Our target is the small ribosomal subunit protein bS6, from Cyanobacteriota. The site is a stretch of beta sheet and its neighboring loops, where hydrophobic side chains lie among charged ones.

Here is the target: MTHDPYYETMYILRPDIPEEEVESHLTKYRDMLVEAGAEVLDNQMRGKRRLAYPIAKHKEGIYVQLSHNGDGQHVAVLEKAMRLSEDVIRYLTVKQEGPLPAPRVMPGSEAAQQQQAEAAASAD

And here is our starting design, a minibinder of 94 residues: GEEEKEEALEMAYEILMGFAQGDSLEIIENLLKKYPDSKEIRELVKELKKYNLEPMTMEGMDEAMKLARKAVREGKSKEQVAAILLKFYLAENQ

Predicted structure:
């Protein structure tokens, strides 16, 4: 129960890209993981933050947290895409052991479930 | 509070990104500059500079991040988290 590992990728985007491009990266990497057979557990833009030190001459960066699980080969696919991107200035994947974090309201996951319910009820 | 814990974790990620990608000298110099009054960080950096610093392994990164998360949960400061990561890295290079 609490012994299944999961992966957490943190990546940092250069600070001067438009919000729409940030969202494009979130969608692209999520879809890429799903196509590779992985499960996406969390996909959260954490926002523009001051970096603890300059990275590629940037003093700020946009943090995105992407938690996922799969057979491990999906990590190489993800990291290759991030390495080739001109917008990703850093990335790191770590394997986490122990209990999964407390459930977070991930906008995409809950929105998808609520969209099914809202589509039936004619939302907004 | 919660904002301080998030900042400490983000700093931990940035430090480990540097150790993993071969930017170790840049990272330890930046930490020395960021915490100029820390005797502990100064001594750890001096010890690290005695070695040819190799990129941290994937297994080392996993363990280091566990240590950082535990320290943050315990309320350790960013300076203390940085020292913990430097100690871990030093042990890996010895």
């Amino acid at each position: 129960m609490t012994h299944d590992p999961y992966y957490e990728t943190m990546y940092i985007l250069r600070p001067d890209i438009p919000e729409e491009e940030v969202e494009s990266h979130l969608t692209k990497y999520r879809d890429m993981l799903v196509e590779a057979g992985a499960e996406v557990l969390d996909n959260q833009m954490r926002g523009k933050r001051r970096l603890a030190y300059p990275i590629a001459k940037h003093k700020e960066g946009i943090y995105v947290q992407l938690s996922h699980n799969g057979d491990g080969q999906h990590v190489a696919v993800l990291e290759k895409a991030m390495r080739l991107s001109e917008d990703v200035i850093r990335y790191l994947t770590v394997k986490q052991e122990g209990p999964l974090p407390a459930p977070r309201v991930m906008p995409g996951s809950e929105a998808a479930q609520q969209q099914q319910a809202e589509a039936a009820a004619s939302a907004d | 509070g919660e904002e301080e814990k998030e900042e400490a974790l983000e700093m931990a990620y940035e430090i480990l990104m540097g150790f993993a990608q071969g930017d170790s000298l840049e990272i330890i110099e930046n930490l020395l500059k960021k915490y100029p009054d820390s005797k502990e960080i100064r001594e750890l950096v001096k010890e690290l500079k005695k070695y040819n610093l190799e990129p941290m392994t994937m297994e080392g990164m996993d363990e280091a991040m566990k240590l950082a998360r535990k320290a943050v949960r315990e309320g350790k400061s960013k300076e203390q988290v940085a020292a913990i990561l430097l100690k871990f890295y030093l042990a890996e290079n010895q």

Every structure and binding outcome here is computed, and none is measured. At the start, the binder's helix 1 lies across the sheet, helix 2 reaches target Y53 and R90, and helix 4 follows the strand from target L92 to Q96. Each step changes the running best, which for now is the starting design.

We begin with I to Y at position 15 and M to L at position 17. The predicted binding call is a large loss. In helix 1, I15 only grazes target Y53, but M17 nestles among target M10, I12, R90, Y91 and L92. The variant has no reliable pose. Branched leucine may fit that patch poorly, though the tyrosine could share the blame.

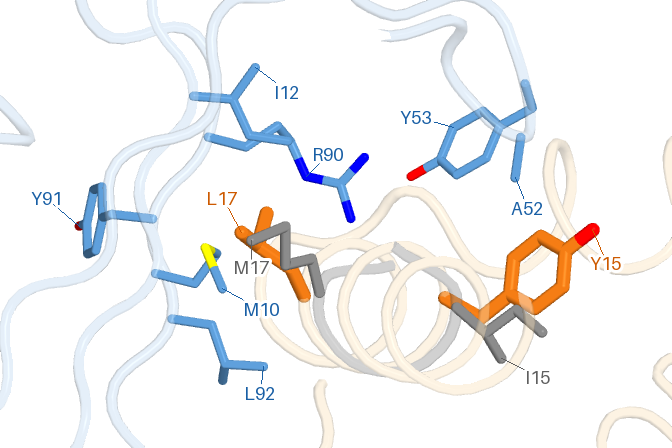
M to L at position 17 and I to Y at position 15 near target M10, Y53 and L92, with old side chains gray, new ones orange and target residues blue. Throughout, dashed lines are the polar contacts of just the one model drawn; only those that persist from model to model count as bonds in the text.

Next come Y to V at position 13 and M to W at position 61. This form is predicted to perform far worse than the running best. Both original residues rest on target L92, and binder Y13 also covers target M10 and hydrogen-bonds to target E8. The variant cannot be placed with confidence. Valine may be too short, tryptophan too bulky, or both.

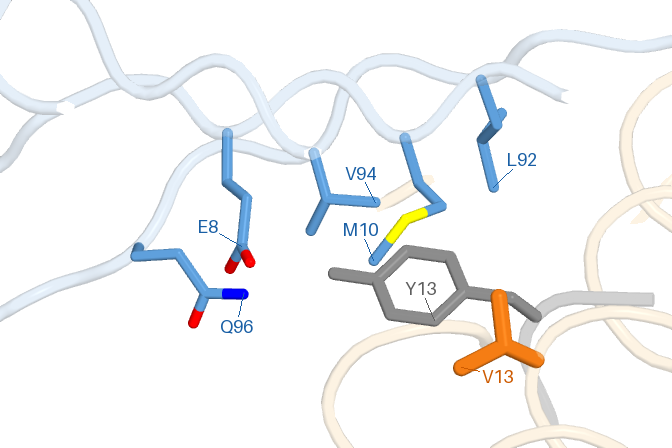
Y to V at position 13, beside target E8, M10 and L92.

The variant with Y to F at position 13, M to F at position 17 and D to W at position 23 behaves as a severely compromised binder in the prediction. No dependable pose emerges. Position 13 gives up the hydroxyl that bonds to target E8, position 17 trades a flexible chain for a rigid ring, and position 23, in helix 2, loses the charge that pairs with target R90. We cannot separate these effects.

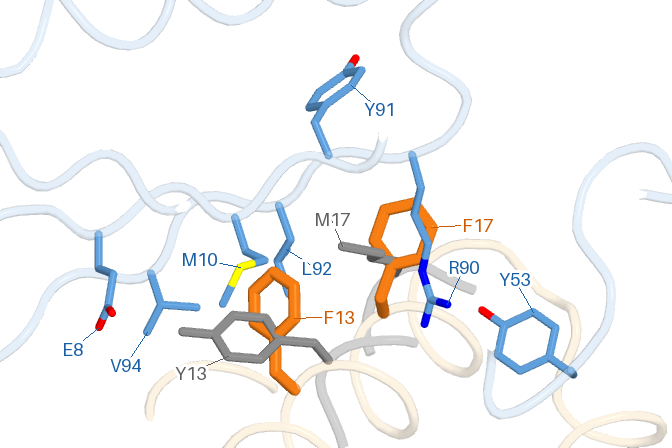
M to F at position 17 and Y to F at position 13, with target E8, M10, R90 and L92.

As long as M to R at position 17 is included, the binder is expected to fall far short of the running best. Its placement is again uncertain, and this time a single change is responsible. The likely trouble is a positive charge pushed against hydrophobic target M10, I12 and L92, next to the already positive R90.

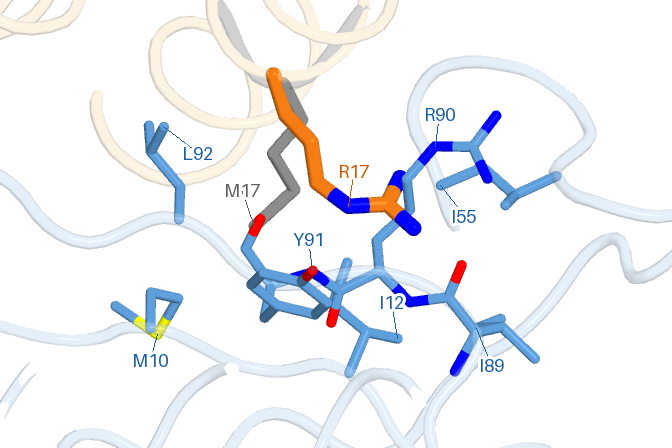
M to R at position 17, laid onto the earlier design's pose among target M10, I12, R90 and L92.

Consider E to Y at position 14 with M to Y at position 65. Predicted affinity is lowered. Binder E14 fits against target L51, A52 and Y63, with hydrogen bonds to Y63 and the A52 backbone, while binder M65 leans on target V94. Either ring might crowd its site, but we have no trustworthy pose to check.

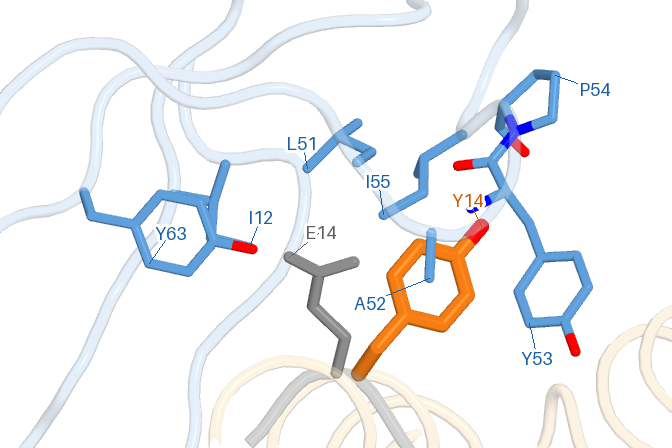
E to Y at position 14, near target L51, A52, Y53 and Y63.

For K to I at position 34, the computed call is essentially no change. This helix 2 residue just brushes target A52 in either form, which suggests its charge matters little here. We keep the starting design.

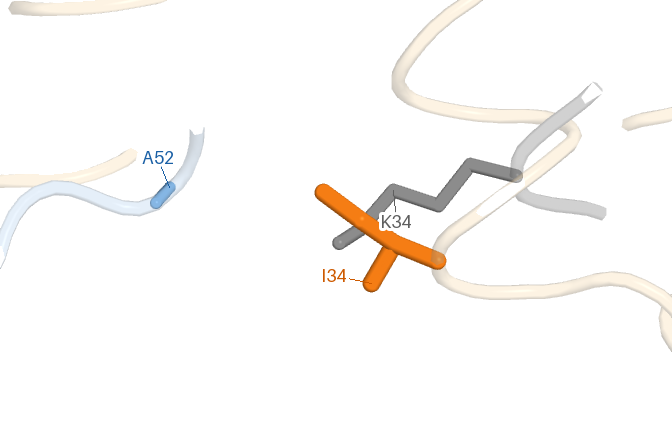
K to I at position 34, beside target A52.

With L to T at position 31, the binder is predicted to perform better than the running best. The leucine, in helix 2, has no lasting contact with the target. Threonine brings a hydroxyl and hydrogen-bonds to target Y53, and binder I15 now settles against that same tyrosine. A small polar residue plausibly suits Y53, which offers both a ring and a hydroxyl. We carry T31 forward.

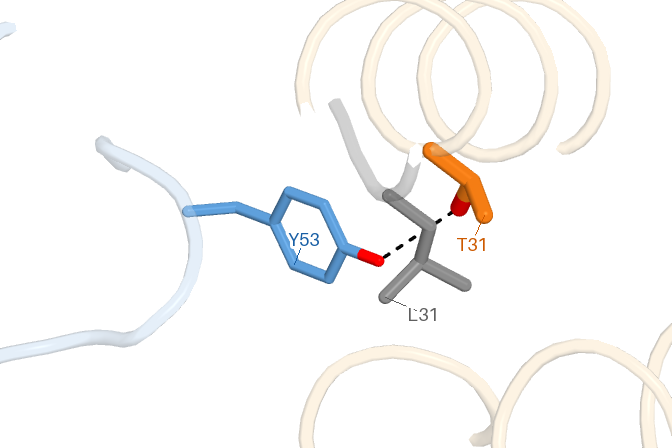
L to T at position 31, beside target Y53.

The variant with E to A at position 14 and M to S at position 17 is modelled as a weaker binder. Alanine gives up the hydrogen bonds to target Y63 and the backbone of A52 and Y53. Serine still meets target R90 and L92, but no longer M10, I12 or Y91. Both shortened side chains lose contacts, so either may contribute.

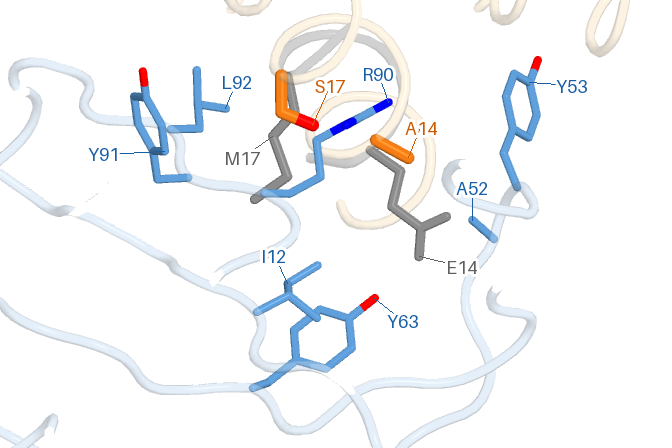
M to S at position 17 and E to A at position 14, with target I12, A52, Y63 and R90.

With M to F at position 58 in place, we expect the binder to underperform the running best. In helix 4, the methionine skims target T93, and the ring only skims Y7 and T93. Elsewhere, binder M11 and Y13 actually gain packing, so the contacts do not explain this loss.

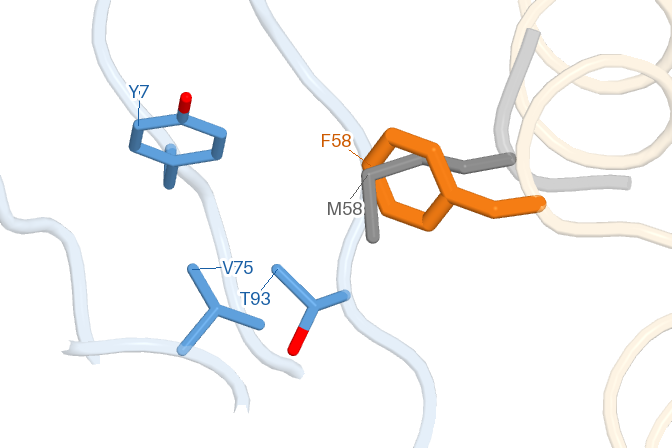
M to F at position 58, near target Y7, V75 and T93.

Now take E to M at position 10 with R to N at position 69. Predicted affinity is about the same. Methionine keeps the packing against target R49 and Y63 but drops the salt bridge to R49, and asparagine drops the one to target E8. Meanwhile binder E6 replaces E3 as a partner for R49. The lost bridges appear dispensable in this combination, although opposing effects could cancel. Neither change is kept.

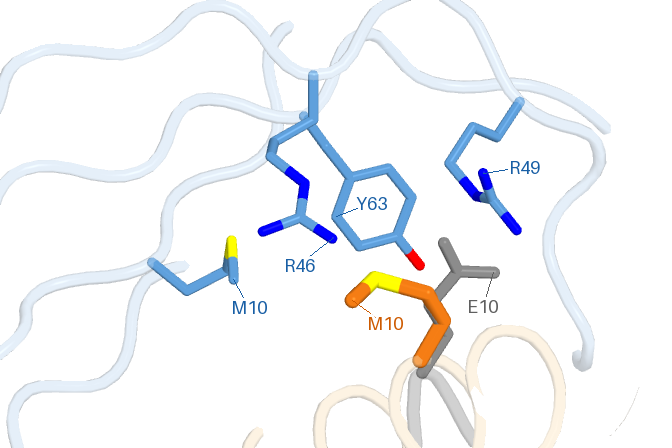
E to M at position 10, near target R46, R49 and Y63.

The predicted call for M to Y at position 11 is a loss. Both side chains lie against target A52. With tyrosine, however, binder E14 loses its hydrogen bond to the target Y53 backbone, and binder I15 comes away from Y53. The larger ring may unsettle helix 1 along this loop, despite new contacts elsewhere.

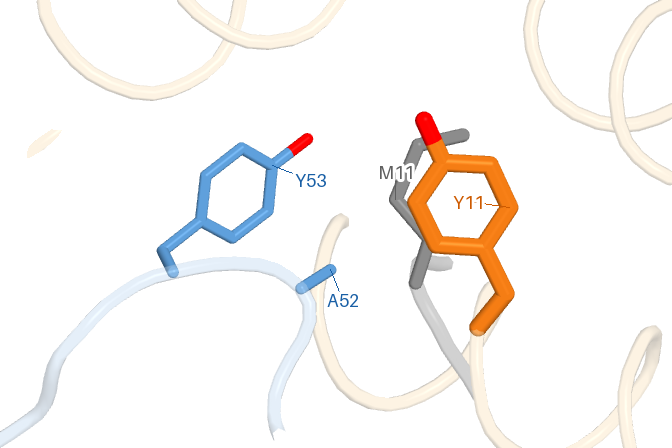
M to Y at position 11, beside target A52 and Y53.

The form with R to K at position 69 is predicted to perform worse than the running best. Arginine makes a salt bridge from helix 4 to target E8, whereas the shorter lysine here hardly reaches E8 or Q96. That may matter in this setting, but the earlier variant carrying asparagine loses the same bridge at no net cost.

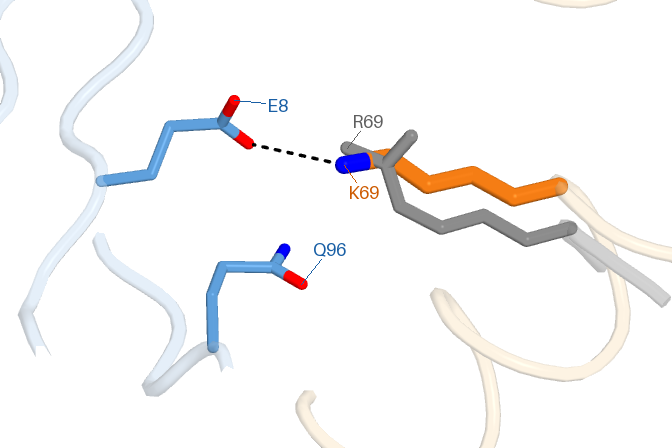
R to K at position 69, with target E8 and Q96.

The variant with K to Y at position 66 behaves as a poorer binder in the prediction. Lysine has only a glancing contact with target E97, and tyrosine finds no steady partner. The distant bridge from binder E3 to target R49 also goes, but the local contacts offer little explanation.

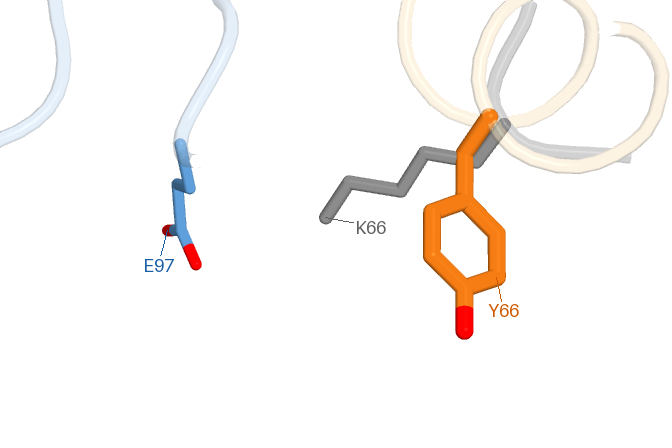
K to Y at position 66, near target E97.

Put in D to H at position 23, K to R at position 66 and R to K at position 69, and the binder is expected to outbind the running best by a wide margin. Histidine rests against target R90 in place of the salt bridge, and binder R66 has no stable contact. Binder K69 now pairs with target E8 and hydrogen-bonds to Q96, while binder M11 and Y13 gain packing on target Y53 and L92, respectively. Remember that lysine at 69 loses on its own, so its effect seems to depend on its company. No single change can take the credit, and all three go forward.

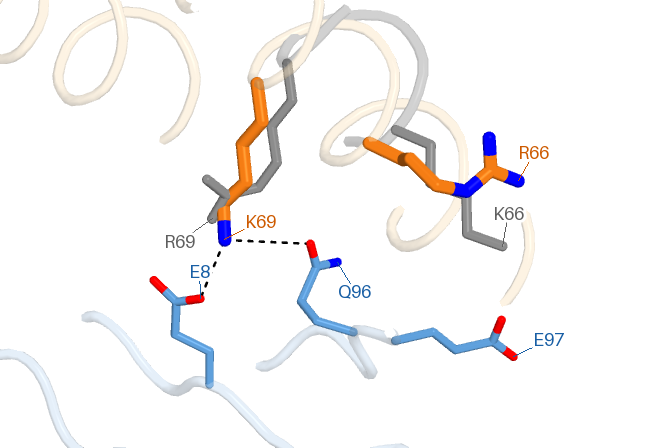
R to K at position 69 and K to R at position 66, with target E8, Q96 and E97.

Consider T to I at position 31. Relative to the new running best, computed affinity is lowered. Threonine both touches and hydrogen-bonds to target Y53, and isoleucine holds neither contact. Since leucine also fails to engage it, the hydroxyl, perhaps helped by small size, looks like the useful feature.

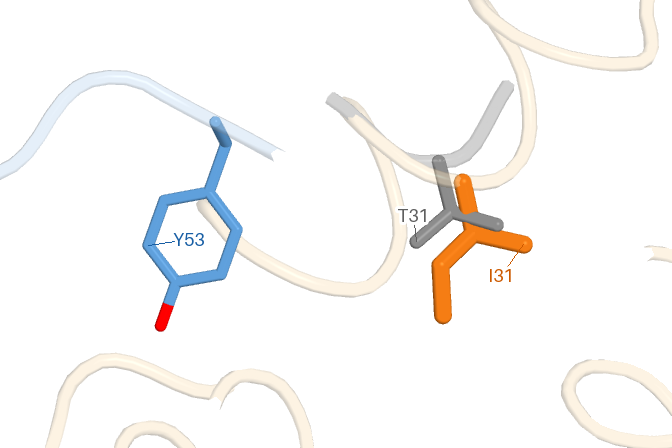
T to I at position 31, beside target Y53.

For M to W at position 11, D to Q at position 62 and M to S at position 65, the predicted call is a heavy loss. Beforehand, binder M11 sits against target A52 and Y53, D62 bonds to the target K95 backbone, and M65 covers target V94. Afterward, no pose is convincing. Crowding at position 11 would echo the tyrosine result, but this step alters helix 4 as well.

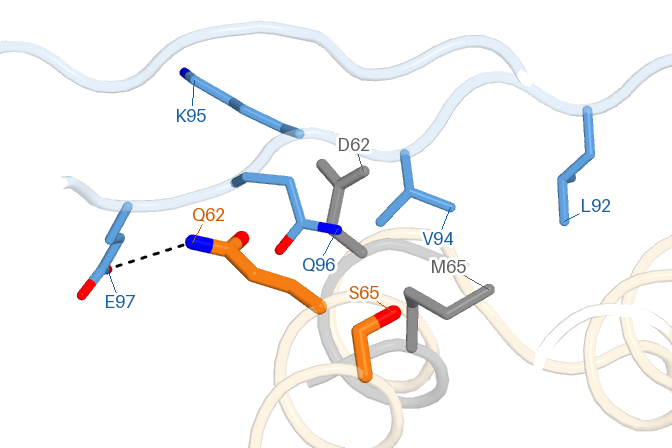
D to Q at position 62 and M to S at position 65, along target V94, K95 and Q96.

The form with M to A at position 61 and D to S at position 62 is predicted to perform better than the running best. Alanine largely lets go of target L92. Serine keeps the hydrogen bond to the target K95 backbone and lies against V94 as well as K95. Binder M58 now settles onto target Y7 and T93, and binder Q21 onto target R90. Smaller side chains may let helix 4 sit more snugly on the sheet, though neither change is tested alone. We keep both.

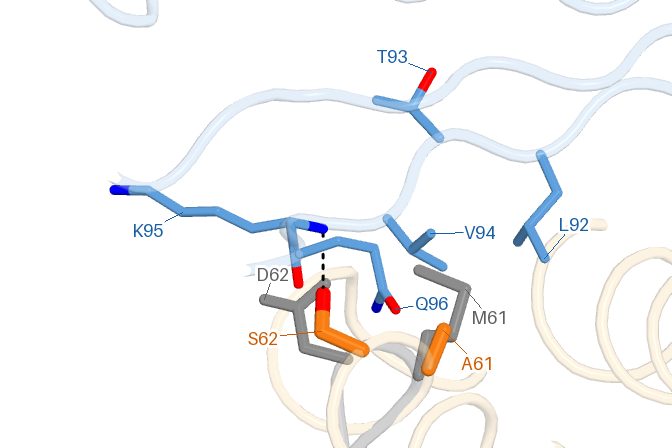
D to S at position 62 and M to A at position 61, along target L92, V94 and K95.

That gives us the best design of the series, predicted to bind far better than the start, with a confidently modelled interface. It carries H23, T31, A61, S62, R66 and K69.

Here is its sequence: GEEEKEEALEMAYEILMGFAQGHSLEIIENTLKKYPDSKEIRELVKELKKYNLEPMTMEGASEAMRLAKKAVREGKSKEQVAAILLKFYLAENQ

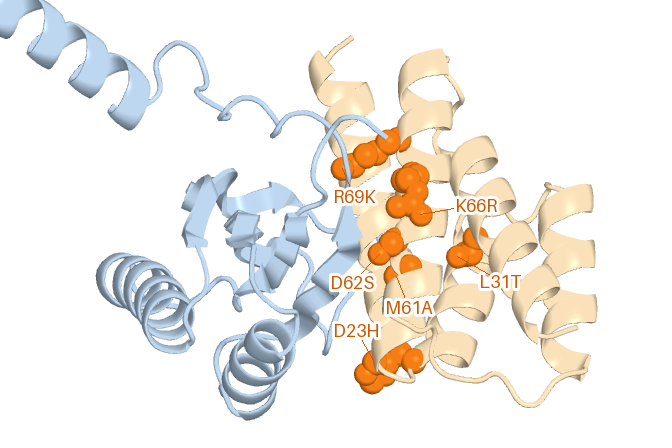
The whole final complex, with the target pale blue, the binder pale orange and the side chains that differ from the start as orange spheres.

So what does this target want? The predictions favor a helix 1 with flexible, hydrophobic methionine at position 17 on the patch around target M10, I12 and L92. Beside it, binder Y13 bonds to target E8, and binder E14 holds target Y63 and the backbone of A52 and Y53. Glutamates at binder positions 3, 6 and 10 meet the target's arginines, though the individual bridges seem negotiable.

On helix 2, they favor a small hydrogen-bonding residue at position 31, where threonine engages target Y53, the only gain isolated to one change. Histidine at 23 against target R90 is favored together with R66 and K69 on helix 4, which in the final model reach the target K95 backbone and target E8 and Q96, respectively. Small residues at 61 and 62 are favored as a pair, with binder M58 on target Y7 and T93.

The predictions argue against arginine at 17, leucine or isoleucine at 31, shortening 14 and 17 together, and the aromatic replacements tried at 11, 58 and 66. And as lysine at 69 shows, they favor judging each side chain together with the changes that accompany it.